Designing a nanobody against a DUF3224 domain-containing protein

A tryptophan on a loop was the most distinctive residue of the site on our target, a DUF3224 domain-containing protein. Around it lay strands carrying both acidic and hydrophobic side chains, and a glycine-rich loop.

Target sequence: MTTHAKGTLDVTDWVESLIAETDGQAKQATAHSQAAFSGDLEGNGRSDWLLTYPADGPAHFVGTQRFEGKVAGRAGSFVLHVRGTFDGAGAHVTWDVVPGSASGELAGLTGSGGYENADYTLDFSLA

Starting nanobody: ELQLVESGGGLVQAGGSLTVSCAASGDLFKYNRLGWSRQAPGKERELVAEIITDYYINYADTVKGRFTISRDNAKNTLYLQMNSLKPEDTAMYYCAASKSITFTGFAHWGQGTQVTVSG

Computed backbone of the complex, before any changes:
């Protein structure tokens, strides 16, 4: 049984730390932020990022998105592996639930999705 | 107090240049989205320029190549350098800030500084 969840997320409190910056090479950084979820997911969680800023083109990143809250009224938590780009005008992210990370009423949750700017999706199953 | 205070507006002839400044107090200068919007008489407020995460800069198409946004982190000050000014650039210019990376727009606004371009 696969259920489609959707809504919006607000990414705030971005704090970035430089890893490396060399002339003629892409800047690399880590970052963390907070995310607040509304809609079919209601909750929040910390995000952690590893970013590459090429001299031309969007930033590319990977990271984890932790979630604690409710999914369609079921309370619990889980972690998403994320990957995406950010070009100043918008974010483009795909994500998958980390196997074994879900707890509470969400135990056994699997799924995938992502977000475009502020609009997220998660197609999930509770097996 | 969390405040944004613009200064540097004035009257300038077409083709001229002007720099407006925004002093941010409290934690506002640490916000992830800082920028300038403007409102001409009888029109809606529109984005002029913004800096996101201290890295990405966006400009409205109508000002791209003529205006430059910048920030001085030591002075907690945001700048808008306006070159090749046109009468249609006449507007109240507002400094603004938001914590959000994913939602567009601003949550905190200054009182504005008037820029008038004659000729």
């Amino acid at each position: 049984m696969t259920t489609h969840a959707k809504g919006t997320l607000d990414v705030t409190d971005w704090v970035e730390s430089l890893i490396a910056e060399t002339d003629g090479q892409a800047k690399q950084a880590t970052a963390h932020s907070q995310a607040a979820f509304s809609g079919d997911l209601e909750g929040n969680g910390r995000s952690d990022w590893l970013l590459t800023y090429p001299a031309d083109g969007p930033a590319h990143f990977v990271g984890t998105q932790r979630f604690e809250g409710k999914v369609a009224g079921r309370a619990g938590s889980f972690v998403l592996h994320v990957r995406g780009t950010f070009d100043g005008a918008g974010a483009h992210v795909t994500w998958d639930v980390v196997p074994g990370s879900a707890s509470g009423e969400l135990a056994g949750l699997t799924g995938s999705g992502g977000y475009e700017n502020a609009d997220y999706t998660l197609d999930f199953s509770l097996a | 107090e969390l405040q944004l205070v613009e200064s540097g507006g004035g009257l300038v002839q077409a083709g001229g240049s002007l720099t407006v400044s925004c002093a941010a107090s409290g934690d506002l200068f640490k916000y992830n989205r800082l920028g300038w919007s403007r409102q001409a008489p009888g029109k809606e407020r529109e984005l002029v320029a913004e800096i996101i995460t201290d890295y990405y800069i966006n400009y409205a198409d109508t000002v791209k190549g003529r205006f430059t946004i910048s920030r001085d982190n030591a002075k907690n000050t945001l700048y808008l350098q306006m070159n090749s000014l046109k009468p249609e650039d006449t507007a109240m210019y507002y400094c603004a800030a938001s914590k959000s990376i994913t939602f567009t727009g601003f949550a905190h606004w200054g009182q504005g500084t008037q820029v008038t371009v004659s000729g």

Residues are numbered sequentially along each chain, not by an antibody scheme. All structures and binding effects here were computed rather than measured, so take them as plausible guesses.

At the start, the binder's CDR1 touched that tryptophan, W14. Its CDR2 lay against the target's W14, Y53 and F86 to G88, while CDR3 ran along the target strand from T8 to T12.

1. The first variant combined N32Y and T53Y, and predicted binding was weaker. Both original binder residues had rested on the target's W14, with N32 also hydrogen-bonding to the backbone there. With two tyrosines, perhaps too bulky for the space, the binder could not be placed reliably, so the starting design stayed.

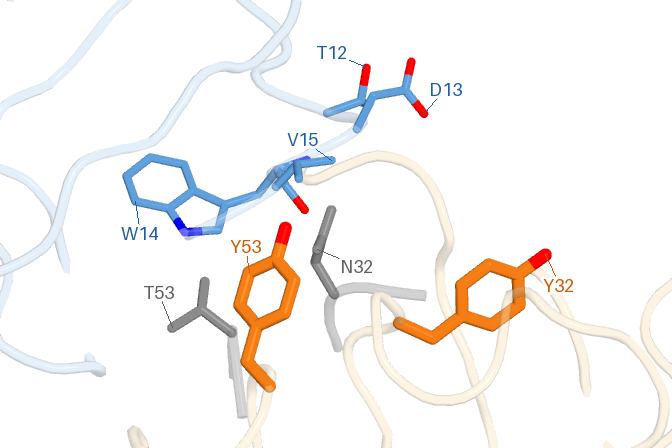
N32Y and T53Y near target residues T12 to V15, with the variant laid onto the earlier pose, old side chains in gray, new ones in orange and the target's in blue. Each close-up shows one of several predicted models, with close polar atoms joined by dashes; the text counts only contacts that most of the models share.

2. N32H, D54E and T104G together were predicted to be beneficial, giving the best design so far. Binder position 32 lost its contacts and 104 still had no steady partner, but E54 now met the target's E16 and bonded to it through its own backbone. Binder T53 gained a hydrogen bond to target Y53, and binder Y55 reached L18 and A29. This resettling of CDR2 may have outweighed contacts lost at the target's G88.

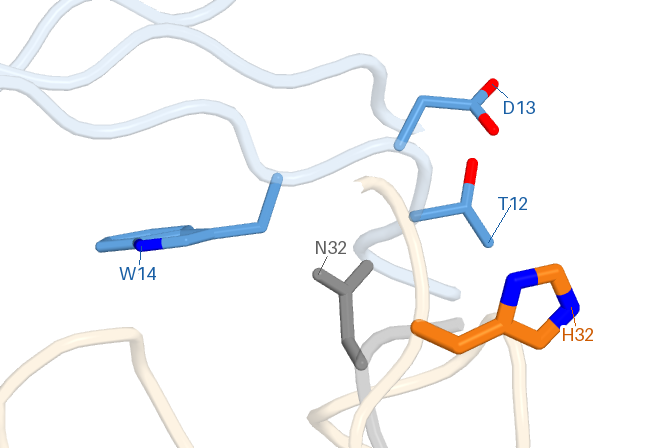
N32H beside the target's T12, D13 and W14.

3. With T53K, T102F and F103M, predicted binding was much weaker. Binder T53 had sat among the target's W14, Y53 and F86, T102 had bonded to the backbone of L9 and V11, and F103 had covered D10 and A118. No trustworthy arrangement emerged, and no single change could be blamed.

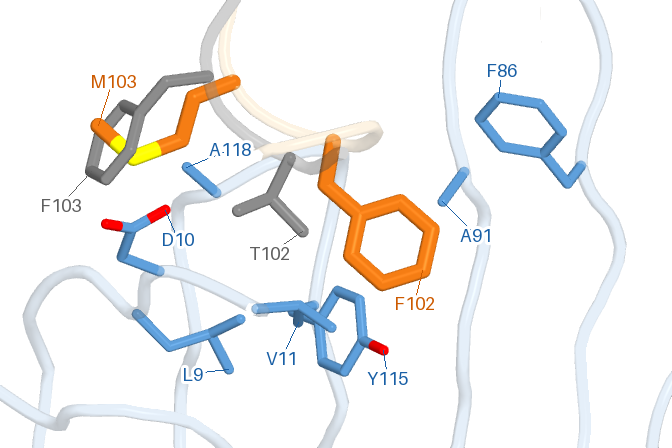
T102F and F103M among target residues including L9, D10, V11 and A118.

4. T53H alone was predicted to be strongly deleterious. The binder's threonine had fitted against the target's W14 and F86 while hydrogen-bonding to its Y53; with histidine, the binder's placement became uncertain. A space bounded by three aromatic rings probably had little room for another.

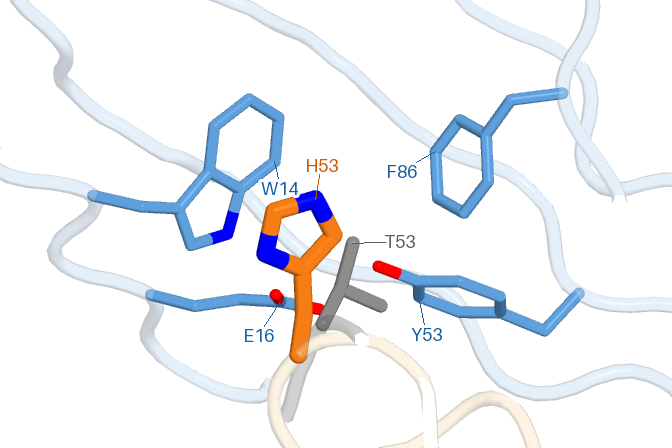
T53H with the target's W14, E16, Y53 and F86.

5. Pairing Y56T with T102K made predicted binding far weaker. Binder Y56 had lain across the target's Y53, F86 and D87, and T102 against V11 and A118. The model found no convincing complex, possibly because aromatic surface was lost or a charge was put among nonpolar groups.

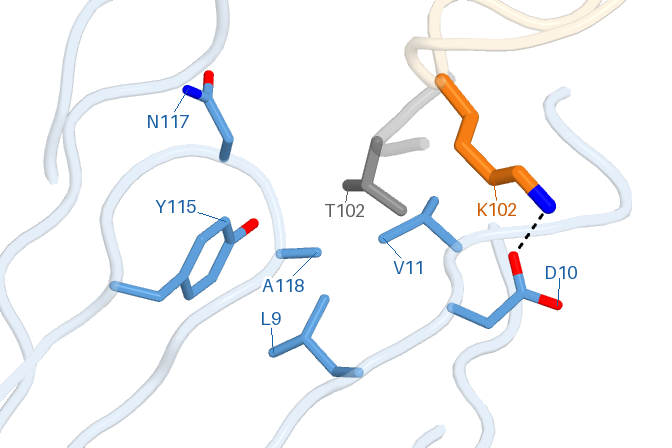
T102K near the target's L9 to V11, Y115, N117 and A118.

6. Next came Y55H and T102Y, predicted to be highly deleterious. Binder Y55 had spanned the target's E16, L18, K27, A29 and Y53, while T102 had hugged the strand at V11. Histidine may have covered too little, or tyrosine needed too much room, but there was no dependable structure to consult.

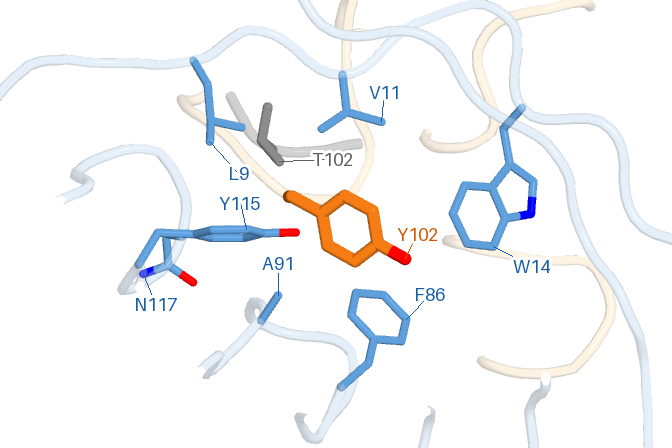
T102Y amid target residues including V11, W14, F86 and Y115.

7. The single change F103R strengthened predicted binding and was carried forward. The binder's phenylalanine had leaned on the target's D10 and A118. Arginine kept the A118 contact and formed a salt bridge with D10, presumably suiting that carboxylate better than a neutral ring had. Elsewhere, binder Y56 picked up the target's G57 and P58.

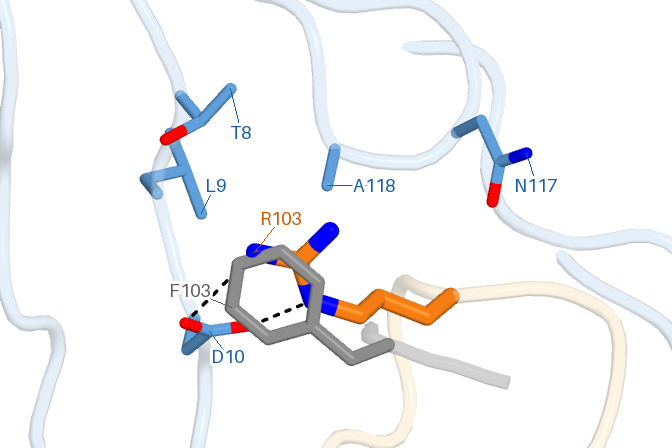
F103R beside the target's T8 to D10, N117 and A118.

8. Y55F with I101V was predicted to be beneficial, and both joined the best design so far. Binder V101 kept isoleucine's backbone bond to the target's V11 and its packing against W14 and F86. Binder F55 added contact with target S17 and bonded through its backbone to E16 and K27. Those bonds suggested a closer fit, though neither change was isolated.

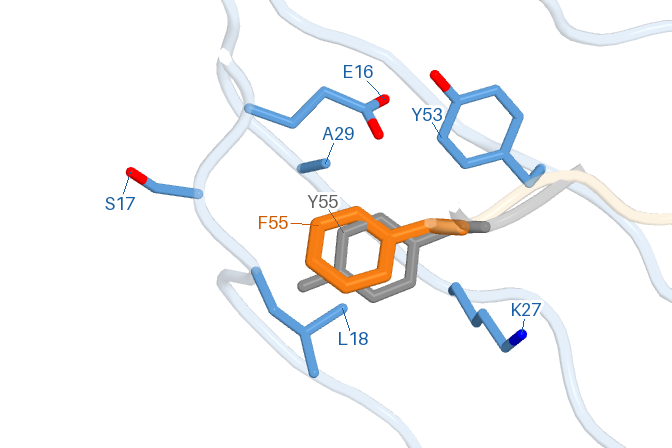
Y55F with the target's E16 to L18, K27, A29 and Y53.

9. For N58K, S98V and K99R, predicted binding was much weaker. Binder positions 58 and 99, previously almost idle, gained a hydrogen bond to the target's D87 backbone and a salt bridge to D13, respectively; 98 still had no steady contact. However, binder I52, T53 and Y56 lost their packing against target D87, F86 and P58, which may have mattered more.

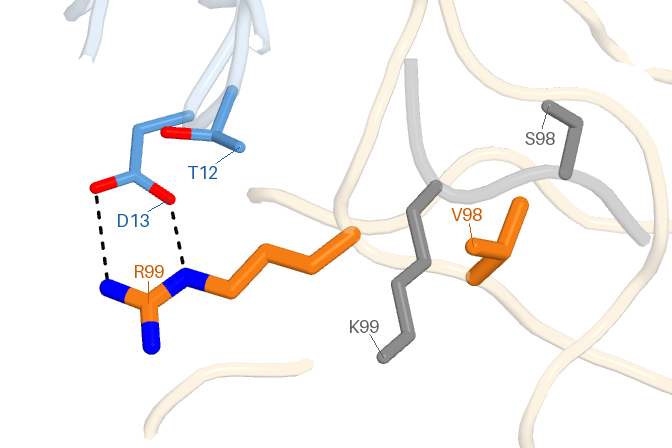
K99R and S98V near the target's T12 and D13.

10. On its own, E50T was predicted to be strongly deleterious. The binder's glutamate had only grazed the target's G88, and threonine made no lasting contact, which hardly explained so large an effect. Binder I52 came away from target D87 and G88, and T53 from F86, so E50 may have supported CDR2 indirectly.

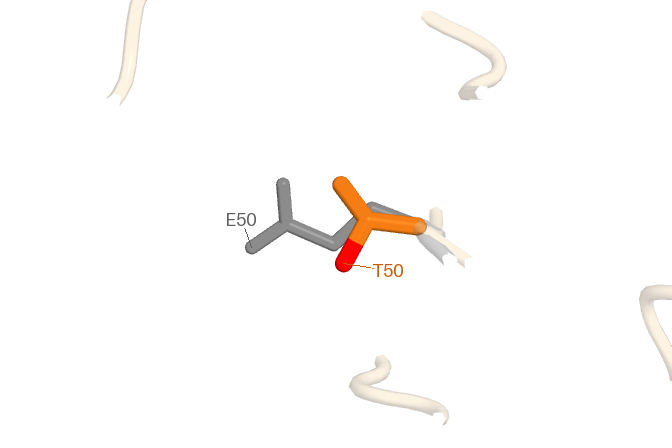
E50T, with the old binder laid onto the new pose and no target residue near enough to draw.

11. N58K and K99R, now without the change at 98, left predicted binding far weaker than in the best design so far. Binder R99 again paired with the target's D13, while K58 merely brushed G88. Binder I52 and T53 again parted from target D87 and F86, so the setback had not required S98V.

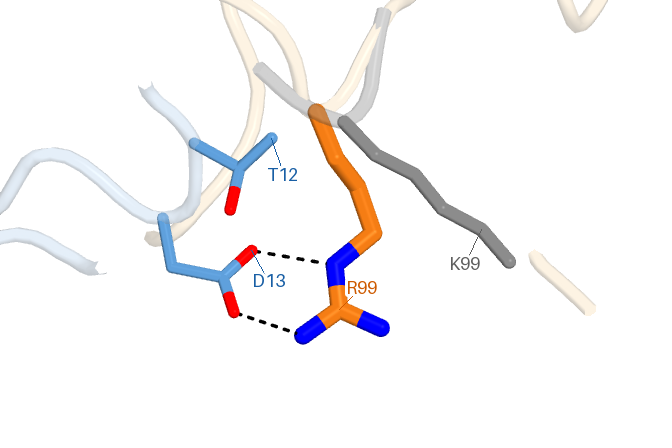
K99R near the target's T12 and D13, with the old binder laid onto the new pose.

12. N58K by itself weakened predicted binding. Where the binder's asparagine had no steady partner, lysine bonded to the target's D87 backbone, but the same I52 and T53 packing disappeared. The loss was milder than in the previous variant, suggesting that K99R had added harm there despite its salt bridge.

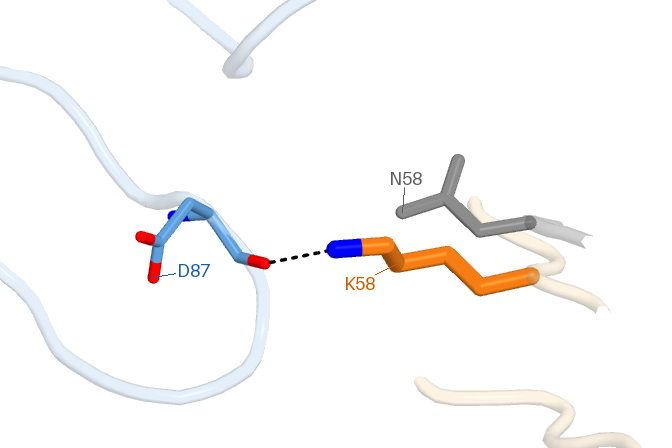
N58K next to the target's D87.

13. The combination of E50Y, F55Y and S100M was predicted to be deleterious. Binder Y50 engaged the target's G88, and position 100 moved from D10 to lie against V11 and W14. Meanwhile, binder position 55 lost its backbone bonds to target E16 and K27, and V101 lost both its bond to V11 and its W14 contact. The new packing may have come at the expense of backbone pairing.

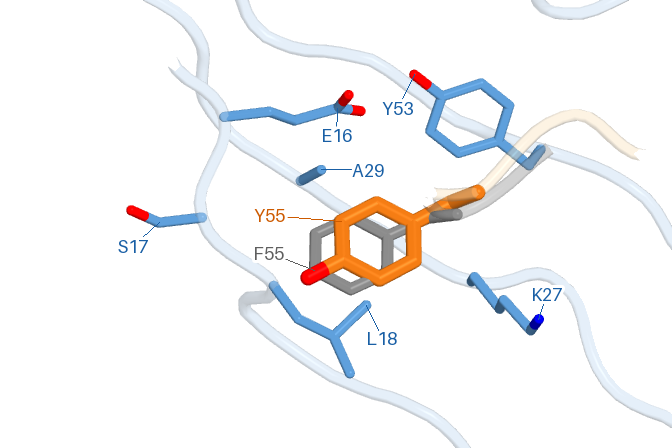
F55Y with the target's E16 to L18, K27, A29 and Y53.

14. H32V and K99Y gave weaker predicted binding. Binder V32 still touched the target's W14 but lacked histidine's hydrogen bond to its backbone, while Y99 made fuller contact with T12 than lysine had. Other bonds were gained and lost, so the contacts offered no clear explanation.

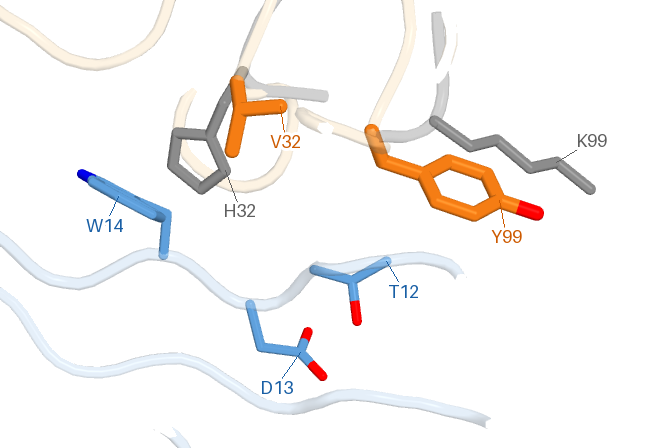
K99Y and H32V around the target's T12, D13 and W14.

15. After F55N and G104T, predicted binding was far weaker. Binder F55 had covered the target's E16 to L18 and Y53, and G104 had skimmed G88 to G90 and N117. The variant could not be positioned with confidence. Removing the ring or crowding the glycine's space could each have been responsible.

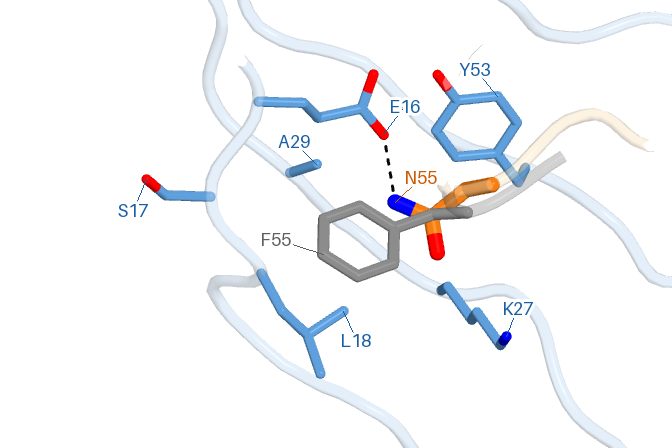
F55N among the target's E16 to L18, K27, A29 and Y53.

16. R33K, F55Y and T102I were predicted to be beneficial, and all three were kept. Binder K33 retained the bond to the target's G88 backbone, and Y55 reproduced phenylalanine's contacts, backbone bonds included. Binder T102 had by then settled against target F86 and A91; isoleucine kept the backbone pairing with A91 and spread over L9 to V11, Y115, N117 and A118. Filling this largely hydrophobic pocket seemed a plausible contribution, though the three changes were not separated.

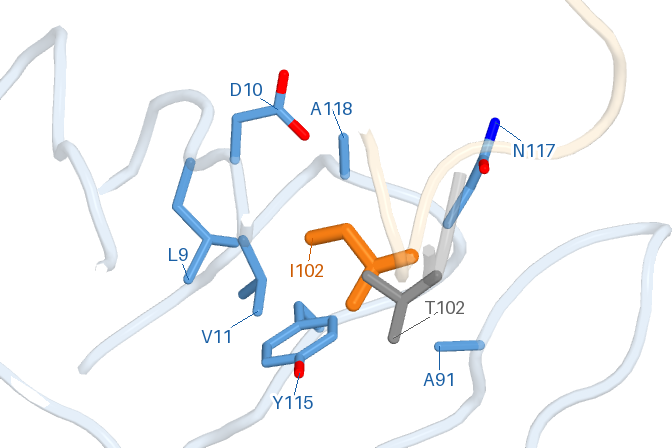
T102I among the target's L9 to V11, A91, Y115, N117 and A118.

17. Y55N with G104T was predicted to be strongly deleterious. Binder N55 bonded to the target's E16 and touched its Y53, but gave up S17, L18 and K27. Binder position 104 lost its backbone bond to target N117. As in variant 15, either change could have done the damage.

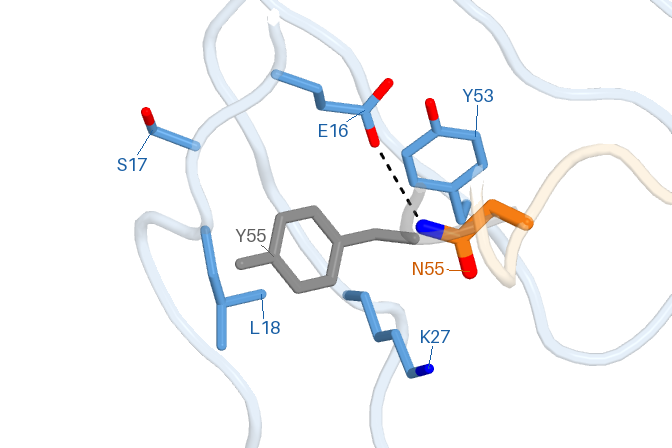
Y55N with the target's E16 to L18, K27 and Y53.

Variant 16 was the best overall, with a confidently modelled interface and much stronger predicted binding than the start. It carried N32H, R33K, D54E, I101V, T102I, F103R and T104G, with tyrosine restored at 55.

Final nanobody: ELQLVESGGGLVQAGGSLTVSCAASGDLFKYHKLGWSRQAPGKERELVAEIITEYYINYADTVKGRFTISRDNAKNTLYLQMNSLKPEDTAMYYCAASKSVIRGGFAHWGQGTQVTVSG

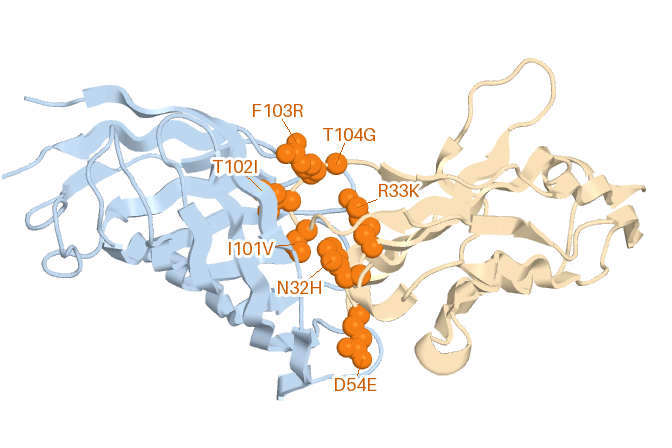
The whole final complex, with the target pale blue, the binder pale orange and side chains that differ from the start as orange spheres.

So what did this target want? The predictions favored an interface carried by the binder's CDR2 and CDR3. In CDR2, that meant I52 against the target's F86 to G88, a small threonine at 53 among the target's aromatic rings, tyrosine or phenylalanine at 55, and tyrosine at 56. In CDR3, it meant branched hydrophobic side chains at 101 and 102, arginine at 103 facing the target's D10, and probably glycine at 104, with backbone hydrogen bonds securing both loops.

The predictions argued against bulk at binder position 53, threonine at 50 and lysine at 58, especially alongside arginine at 99. Less certainly, since those changes never came alone, they disfavored histidine or asparagine at 55 and aromatics or lysine at 102. Above all, they favored preserving close packing and backbone pairing over adding polar contacts at the rim.